The starting design is a 65-residue helical minibinder that rests its first and third helices against ribonuclease H from Leptonema.

Target sequence: MEFYLFCDGASRGNPGPAACAAIIYKNSPDSDALLRLGKVLGTATNNVAEYQGLILGLEGLLDHLAKDGVAPASVSLHIRMDSELIIRQLTGQYKVKHEAMKPLFARAKGMLSQFAAVRPEHVRREFNKEADQLANRHLDGLA

Starting binder sequence: DEEEEAWDRIFERMMAFLDELEERGFSKAEILARLKQFVREEGKIYPQLRERLEKIMYEMLDDLF

Here is the predicted structure of the unmutated complex.
Amino acid sequence: MEFYLFCDGASRGNPGPAACAAIIYKNSPDSDALLRLGKVLGTATNNVAEYQGLILGLEGLLDHLAKDGVAPASVSLHIRMDSELIIRQLTGQYKVKHEAMKPLFARAKGMLSQFAAVRPEHVRREFNKEADQLANRHLDGLA
Amino acid sequence: DEEEEAWDRIFERMMAFLDELEERGFSKAEILARLKQFVREEGKIYPQLRERLEKIMYEMLDDLF
């Protein structure tokens, strides 16, 4: 059983007013979205907002699986982000240096450890537009 | 593919360059100026990577400071 999690964060200023979003697809990213999640974050950097989008998506997916009686250990999860840094931190190719991001990284890794397989992948901005737009709609108060 | 291989080598060079600047004790402003020059020079060679280079530059700075 496969799921695709696209996530992003938006910040107006760095740090500044921020929001995050996650969009979850079952089986194929070309299908209709299973979940569309977003929230306002208050003041955050771009990196923090993007991690919060990942966390929002992981929490939302785990909650959905629990409600459906699906064990996360039966799930292969694809993570898609336009953050090269975060993807490389998740794959162990870049060290998390900033103290503010260390607890977010630890929380994400804890949730990811529940899945049978996790495949983090960087995608270019044009392939993450829906998550970006959803985050910006929340930041603008239109979602 | 060839673009992703080039990107990986550029990323490795950026990471090494940033590590050197950190070891020398440069300020955030000094590191930003030097990373901007790195991004300009690579962007001349790989115009299709300019936005990606700029984004990773600011991500690295935010994770550093």

On the binder's first helix, Trp7, Phe11 and Met15 cover a patch formed by target Glu84, Arg88 and Tyr94, while acidic side chains pair with target Arg88 and Lys97. Along the third helix, binder Arg52 and Lys55 meet target acids, Ile56 and Glu59 lie against target Leu85, and Asp63 hydrogen-bonds to the backbone of a target loop at Lys97 and His98.

All structures and binding effects here come from computation rather than experiment. Each variant is built on and compared with the current lead, initially the starting design.

## Tyrosine at 7, valine at 62

What, is the predicted binding consequence of p.Trp7Tyr with p.Asp62Val? Decline, and a large one.

Tyrosine keeps tryptophan's hydrogen bond and packing with target Glu84 and also touches Arg88. Valine rests against target Asn14 and Asn47 but cannot make aspartate's hydrogen bond to Asn14. Nearby, binder Glu59 loses its hold on target Ser83. The lost polar contacts may matter, though neither replacement can be singled out. The starting design stays.

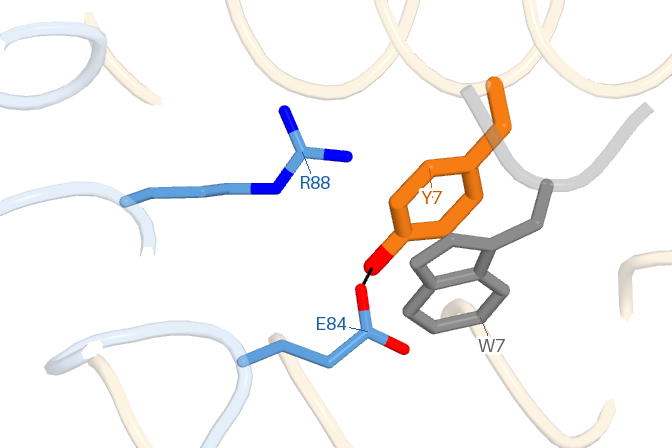
Binder p.Trp7Tyr, with the old side chain in gray, the new one in orange, and target Glu84 and Arg88 in blue. Dashes in these pictures mark polar contacts in a single prediction; only those that persist from model to model count as bonds in the text.

## Glutamate at 62

Before p.Asp62Glu goes on the order sheet, is it expected to hurt binding? No, it is predicted to help.

Aspartate hydrogen-bonds to target Asn14. Glutamate instead bonds to Thr45 and the backbone of Asn47, lying against both residues. The charge is unchanged, so the extra methylene probably carries the carboxylate to better-placed partners. This variant becomes the current lead.

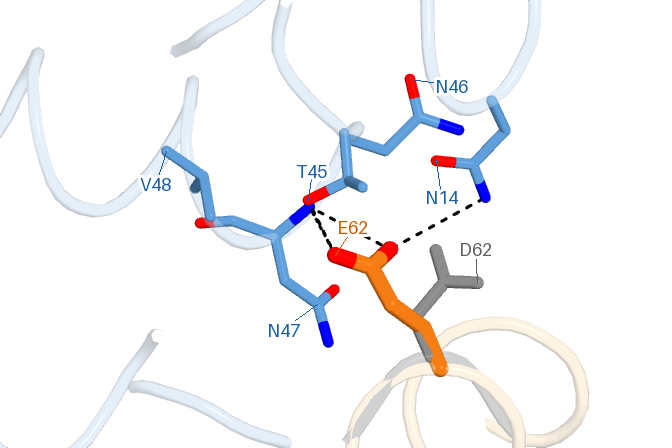
Binder p.Asp62Glu beside target Asn14, Thr45 and Asn47.

## Glutamate at 11

Should we expect p.Phe11Glu to leave binding intact, or change it? The prediction is a change, much for the worse.

Phenylalanine on the first helix nestles against target Glu84, Arg88 and Tyr94. Glutamate gains a salt bridge to Arg88 and a hydrogen bond to Tyr94 but leaves Glu84, and binder Ile56 parts from target Leu85. The new bonds apparently cannot repay the loss of a broad nonpolar ring, so Phe11 stays.

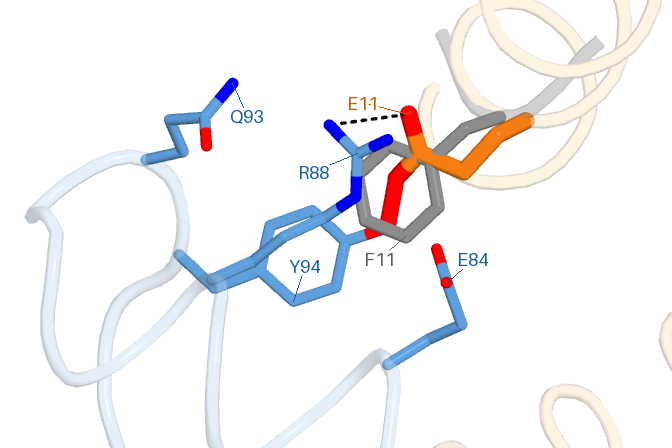
Binder p.Phe11Glu among target Glu84, Arg88 and Tyr94.

## Arginine at 3

Which word describes the computed effect of p.Glu3Arg on binding? Decline.

Near the start of the first helix, binder Glu3 forms a salt bridge with target Arg124. Arginine puts positive charge beside positive charge, likely turning attraction into repulsion. The current lead keeps Glu3.

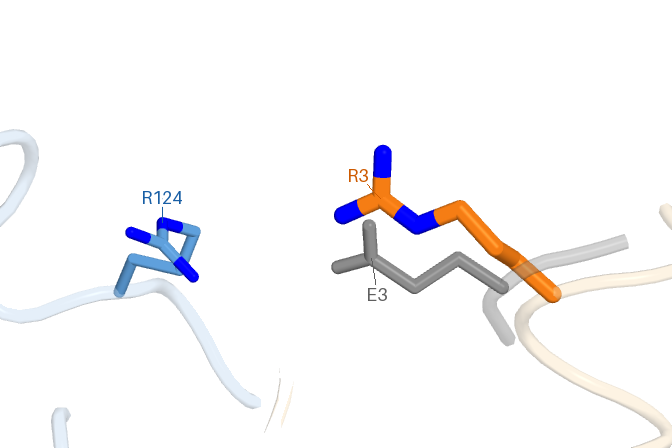
Binder p.Glu3Arg next to target Arg124.

## Tyrosine at 17, aspartate at 62

Would ordering p.Phe17Tyr with p.Glu62Asp cost any binding? Yes, predicted binding suffers.

Neither ring at binder position 17 has a lasting contact with the target. Aspartate at 62 gives up target Thr45 and Asn47 and returns to Asn14. Undoing the earlier gain is the likely cause, although Tyr17 is not tested alone. Neither replacement is kept.

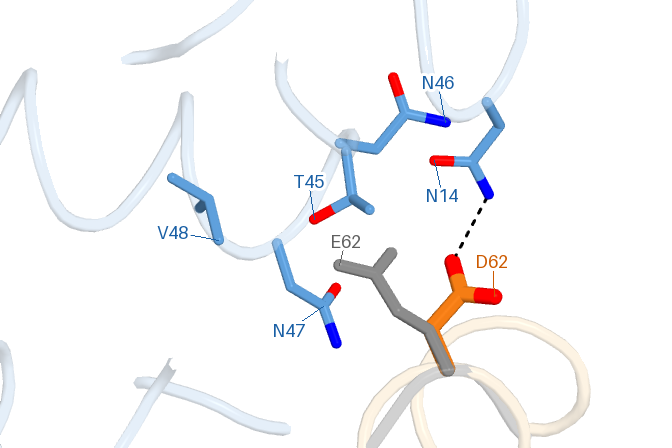
Binder p.Glu62Asp with target Asn14, Thr45 and Asn47.

## Histidine at 11

Does p.Phe11His preserve binding or alter it? It alters it, with a large predicted loss.

Where phenylalanine lies against target Glu84, Arg88 and Tyr94, histidine cannot be placed reliably, so there are no new contacts to explain the result. A smaller, more polar ring may suit this patch poorly, which would agree with the glutamate variant. Phe11 remains.

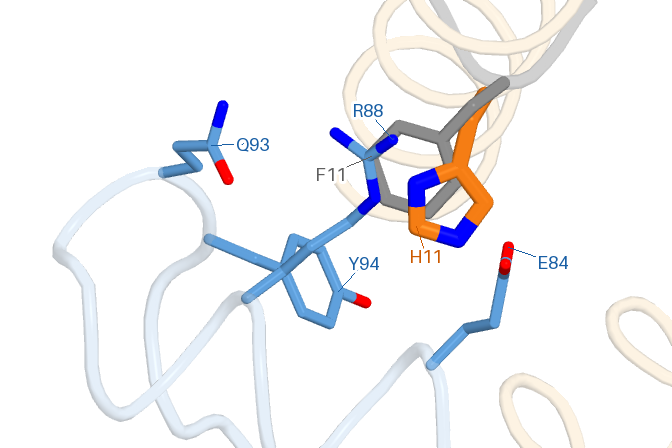
Binder p.Phe11His near target Glu84, Arg88 and Tyr94.

## Tyrosine at 7, asparagine at 63

In short, what do p.Trp7Tyr and p.Asp63Asn together mean for modelled binding? A steep decline.

Tyr7 still touches target Glu84, this time without the hydrogen bond. Asn63 keeps aspartate's bond to the target Lys97 backbone and adds bonds to Gln89 and the Lys95 backbone, but its side chain lets go of the His98 backbone. An amide swaps a hydrogen-bond acceptor for a donor, which could explain that rearrangement. The blame cannot be divided between the replacements, and both are dropped.

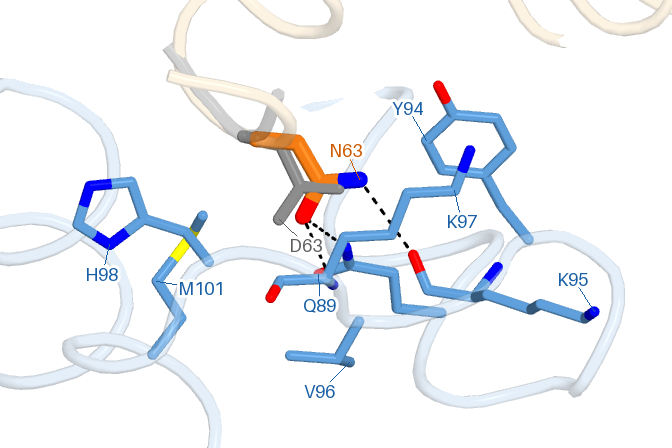
Binder p.Asp63Asn beside target Gln89, Lys95, Lys97 and His98.

## Serine at 11, leucine at 62

If p.Phe11Ser and p.Glu62Leu go into the order, does binding suffer? Yes, it is predicted to suffer badly.

Serine hydrogen-bonds to target Arg88 but supplies none of the ring's packing. Leucine touches target Asn14 in place of glutamate's bonds to Thr45 and Asn47. Binder Trp7 also loses its hydrogen bond to target Glu84. With both helices affected, either replacement could be responsible, and the current lead stands.

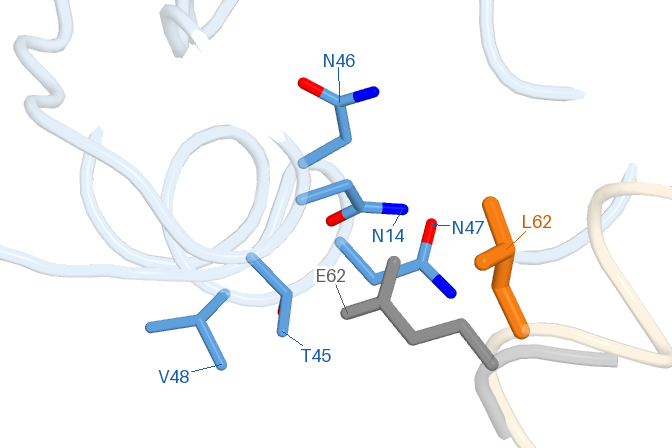
Binder p.Glu62Leu in the paired variant, with target Asn14, Thr45 and Asn47.

## Leucine alone at 62

Should p.Glu62Leu by itself leave binding as it is? No, computed binding changes greatly for the worse.

Leucine lies against target Asn14, Thr45 and Asn47, but its side chain cannot hydrogen-bond as glutamate does. Covering polar groups without offering them partners is probably costly. Binder Arg52 also loses target His122, and binder Lys55 its salt bridge to target Glu50. Leucine thus does harm even with Phe11 present, and is set aside.

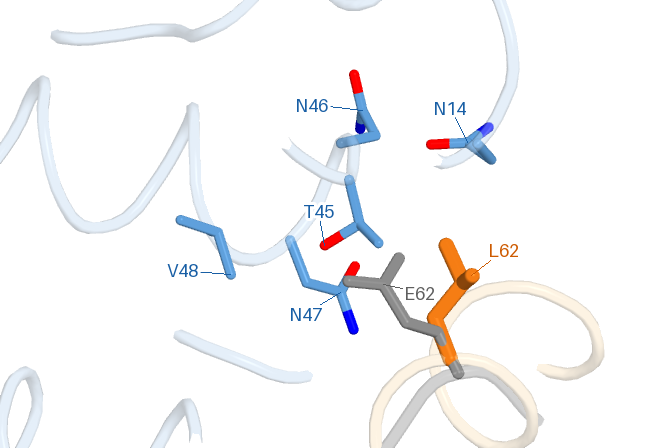
Binder p.Glu62Leu alone, with target Asn14, Thr45 and Asn47.

## Tyrosine at 15, serine at 52

What verdict sums up predicted binding after p.Met15Tyr and p.Arg52Ser? Decline, by a wide margin.

Tyrosine leans on target Tyr94, as methionine does. Serine has no stable target contact, giving up arginine's salt bridge to Glu84 and hydrogen bond to His122. Further along the third helix, binder Ile56 and Met60 lose target Leu85 and Tyr94, respectively. Added bulk at 15, lost reach at 52, or both may be at work. Neither is carried forward.

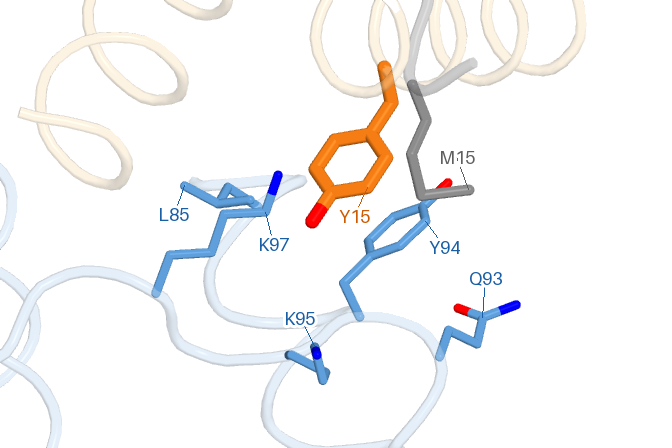
Binder p.Met15Tyr near target Leu85, Tyr94 and Lys97.

## Threonine at 62

Before ordering p.Glu62Thr, should we expect a binding penalty? Yes, modelled binding weakens.

Threonine still touches target Thr45 and Asn47, but trades glutamate's hydrogen bonds there for one to Asn14. Like aspartate, it seems too short to bond where glutamate does. Glu62 stays.

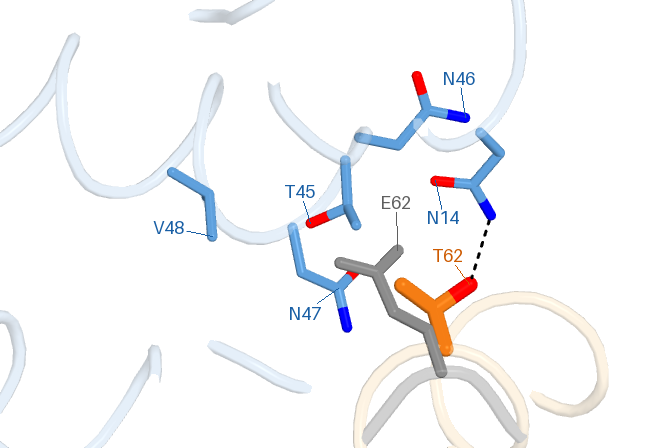
Binder p.Glu62Thr alongside target Asn14, Thr45 and Asn47.

## Glutamine at 62

Will p.Glu62Gln leave binding intact, or shift it? The predicted shift is for the worse.

Glutamine matches glutamate's length and keeps the bond to the target Asn47 backbone, yet loses Thr45. As in the threonine variant, binder Phe11 and Arg52 also part from target Glu84 and His122, respectively. The site appears to need a carboxylate as well as reach, and the current lead is unchanged.

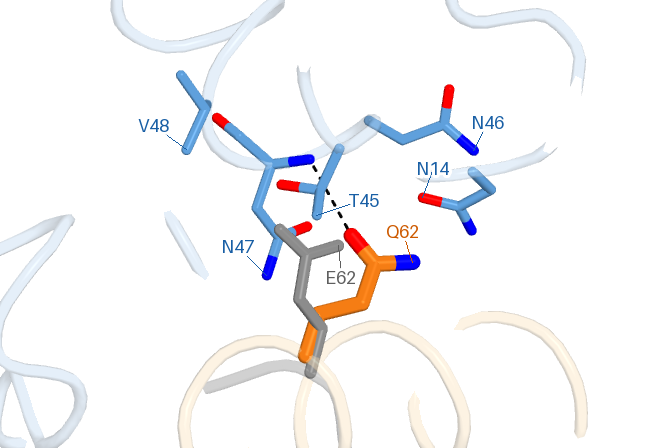
Binder p.Glu62Gln facing target Thr45 and Asn47.

## Aspartate at 7

How does p.Trp7Asp affect computed binding? Severely: it falls far below that of the current lead.

Tryptophan both covers and hydrogen-bonds to target Glu84, whereas aspartate finds no consistent partner. Neighboring binder Phe11 also loses target Tyr94. A short acid is plausibly a poor substitute for a large ring, especially opposite another acid. Trp7 is retained.

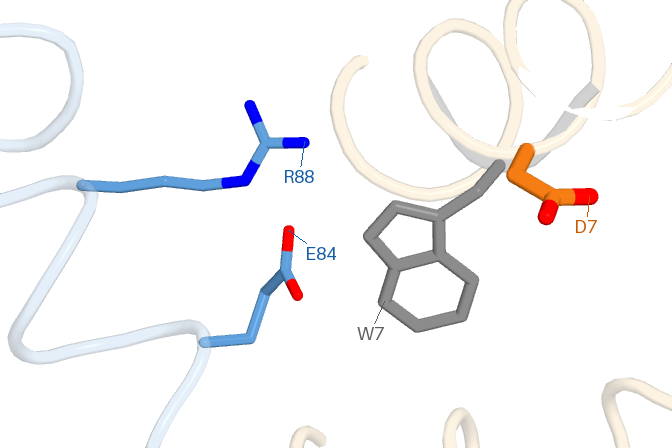
Binder p.Trp7Asp opposite target Glu84 and Arg88.

## Isoleucine at 52

Would putting p.Arg52Ile on the order sheet hurt binding? Yes, it is expected to.

Isoleucine rests against target Arg124 and removes a close approach of positive charges. It also forfeits arginine's salt bridge to target Glu84 and hydrogen bond to His122, which seem to be worth more than that relief. Arg52 stays.

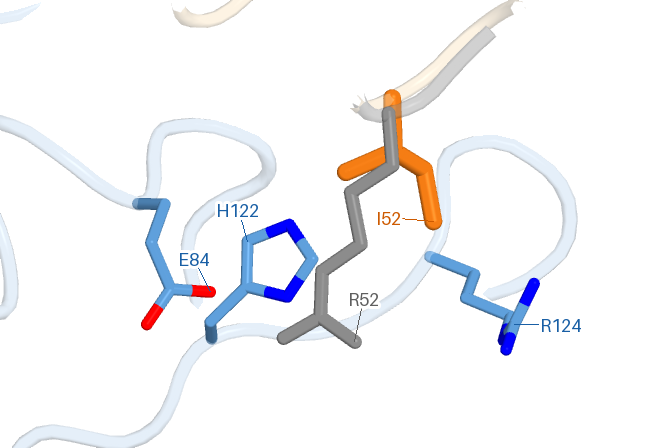
Binder p.Arg52Ile among target Glu84, His122 and Arg124.

## Leucine at 56

Should we expect p.Ile56Leu to preserve binding, or change it? The prediction is a change for the better.

Isoleucine on the third helix touches target Glu84 and Leu85, while leucine keeps only Glu84. Hydrogen bonds from binder Lys55 to target Asp82 and from the binder Phe65 backbone to target His98 also disappear. These contacts do not explain the gain, though leucine's greater preference for helices may contribute. This variant, carrying Glu62 and Leu56, becomes the current lead.

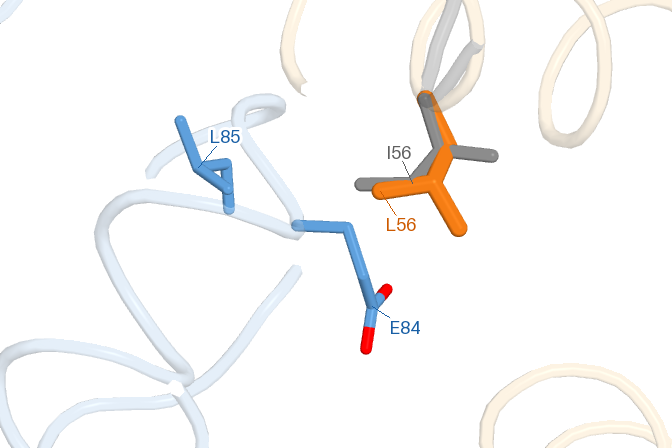
Binder p.Ile56Leu beside target Glu84 and Leu85.

## Glutamate at 8, glutamine at 65

What, is the predicted binding consequence of p.Asp8Glu with p.Phe65Gln? Improvement.

Glutamate keeps aspartate's salt bridge to target Arg88 on a longer side chain. At the binder's tail, phenylalanine only grazes target His98, whereas glutamine lies along Lys97 and hydrogen-bonds to its backbone. An easier salt bridge, a better-anchored tail, or both could account for the gain. The pair joins the current lead.

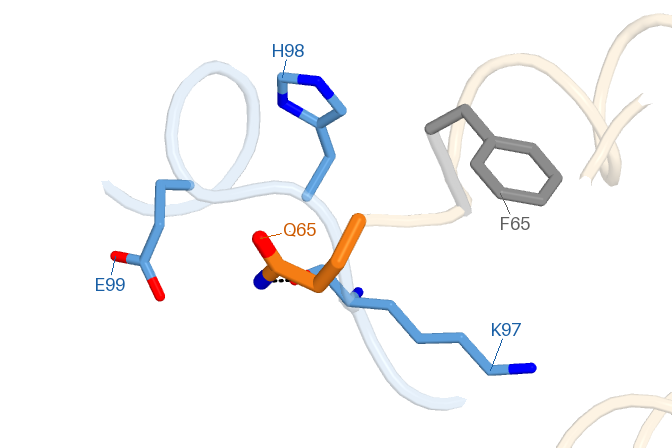
Binder p.Phe65Gln near target Lys97, His98 and Glu99.

## What this target wants

The best design combines p.Asp8Glu, p.Ile56Leu, p.Asp62Glu and p.Phe65Gln. It is predicted to bind far better than the starting design, and its interface is modelled with confidence.

Final binder sequence: DEEEEAWERIFERMMAFLDELEERGFSKAEILARLKQFVREEGKIYPQLRERLEKLMYEMLEDLQ

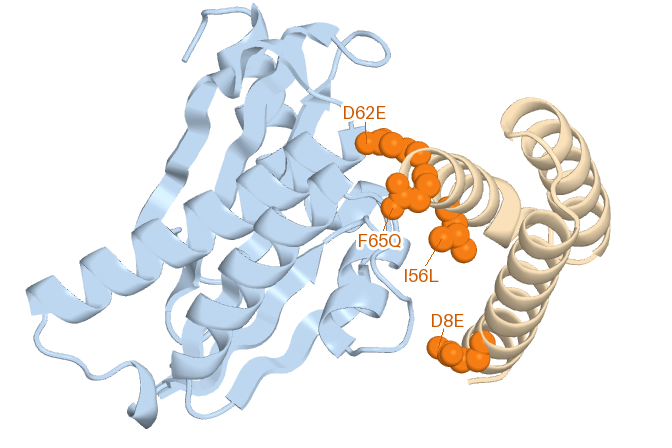
The final complex, with the target in pale blue, the binder in pale orange, and side chains that differ from the start as orange spheres.

On the binder's first helix, the predictions favor large aromatic rings, Trp7 and Phe11, over the target's Glu84, Arg88 and Tyr94 patch. Acids flank them, with Glu3 facing target Arg124 and Glu8 facing Arg88.

On the third helix, they favor Arg52 for target Glu84 and His122, leucine at 56, and glutamate at 62, whose length and carboxylate appear to suit target Thr45 and Asn47. Binder Asp63 and Gln65 hold the backbone of the target's Lys97 loop, though they, like Glu8 and Met15, are tested only in paired replacements. Binder Glu59 is closely engaged around target Ser83 but is never varied.

The predictions argue against smaller polar residues at 7 or 11, positive charge at 3, and trading away Arg52's polar contacts. At 62, they disfavor shorter or uncharged side chains, and nonpolar leucine most clearly.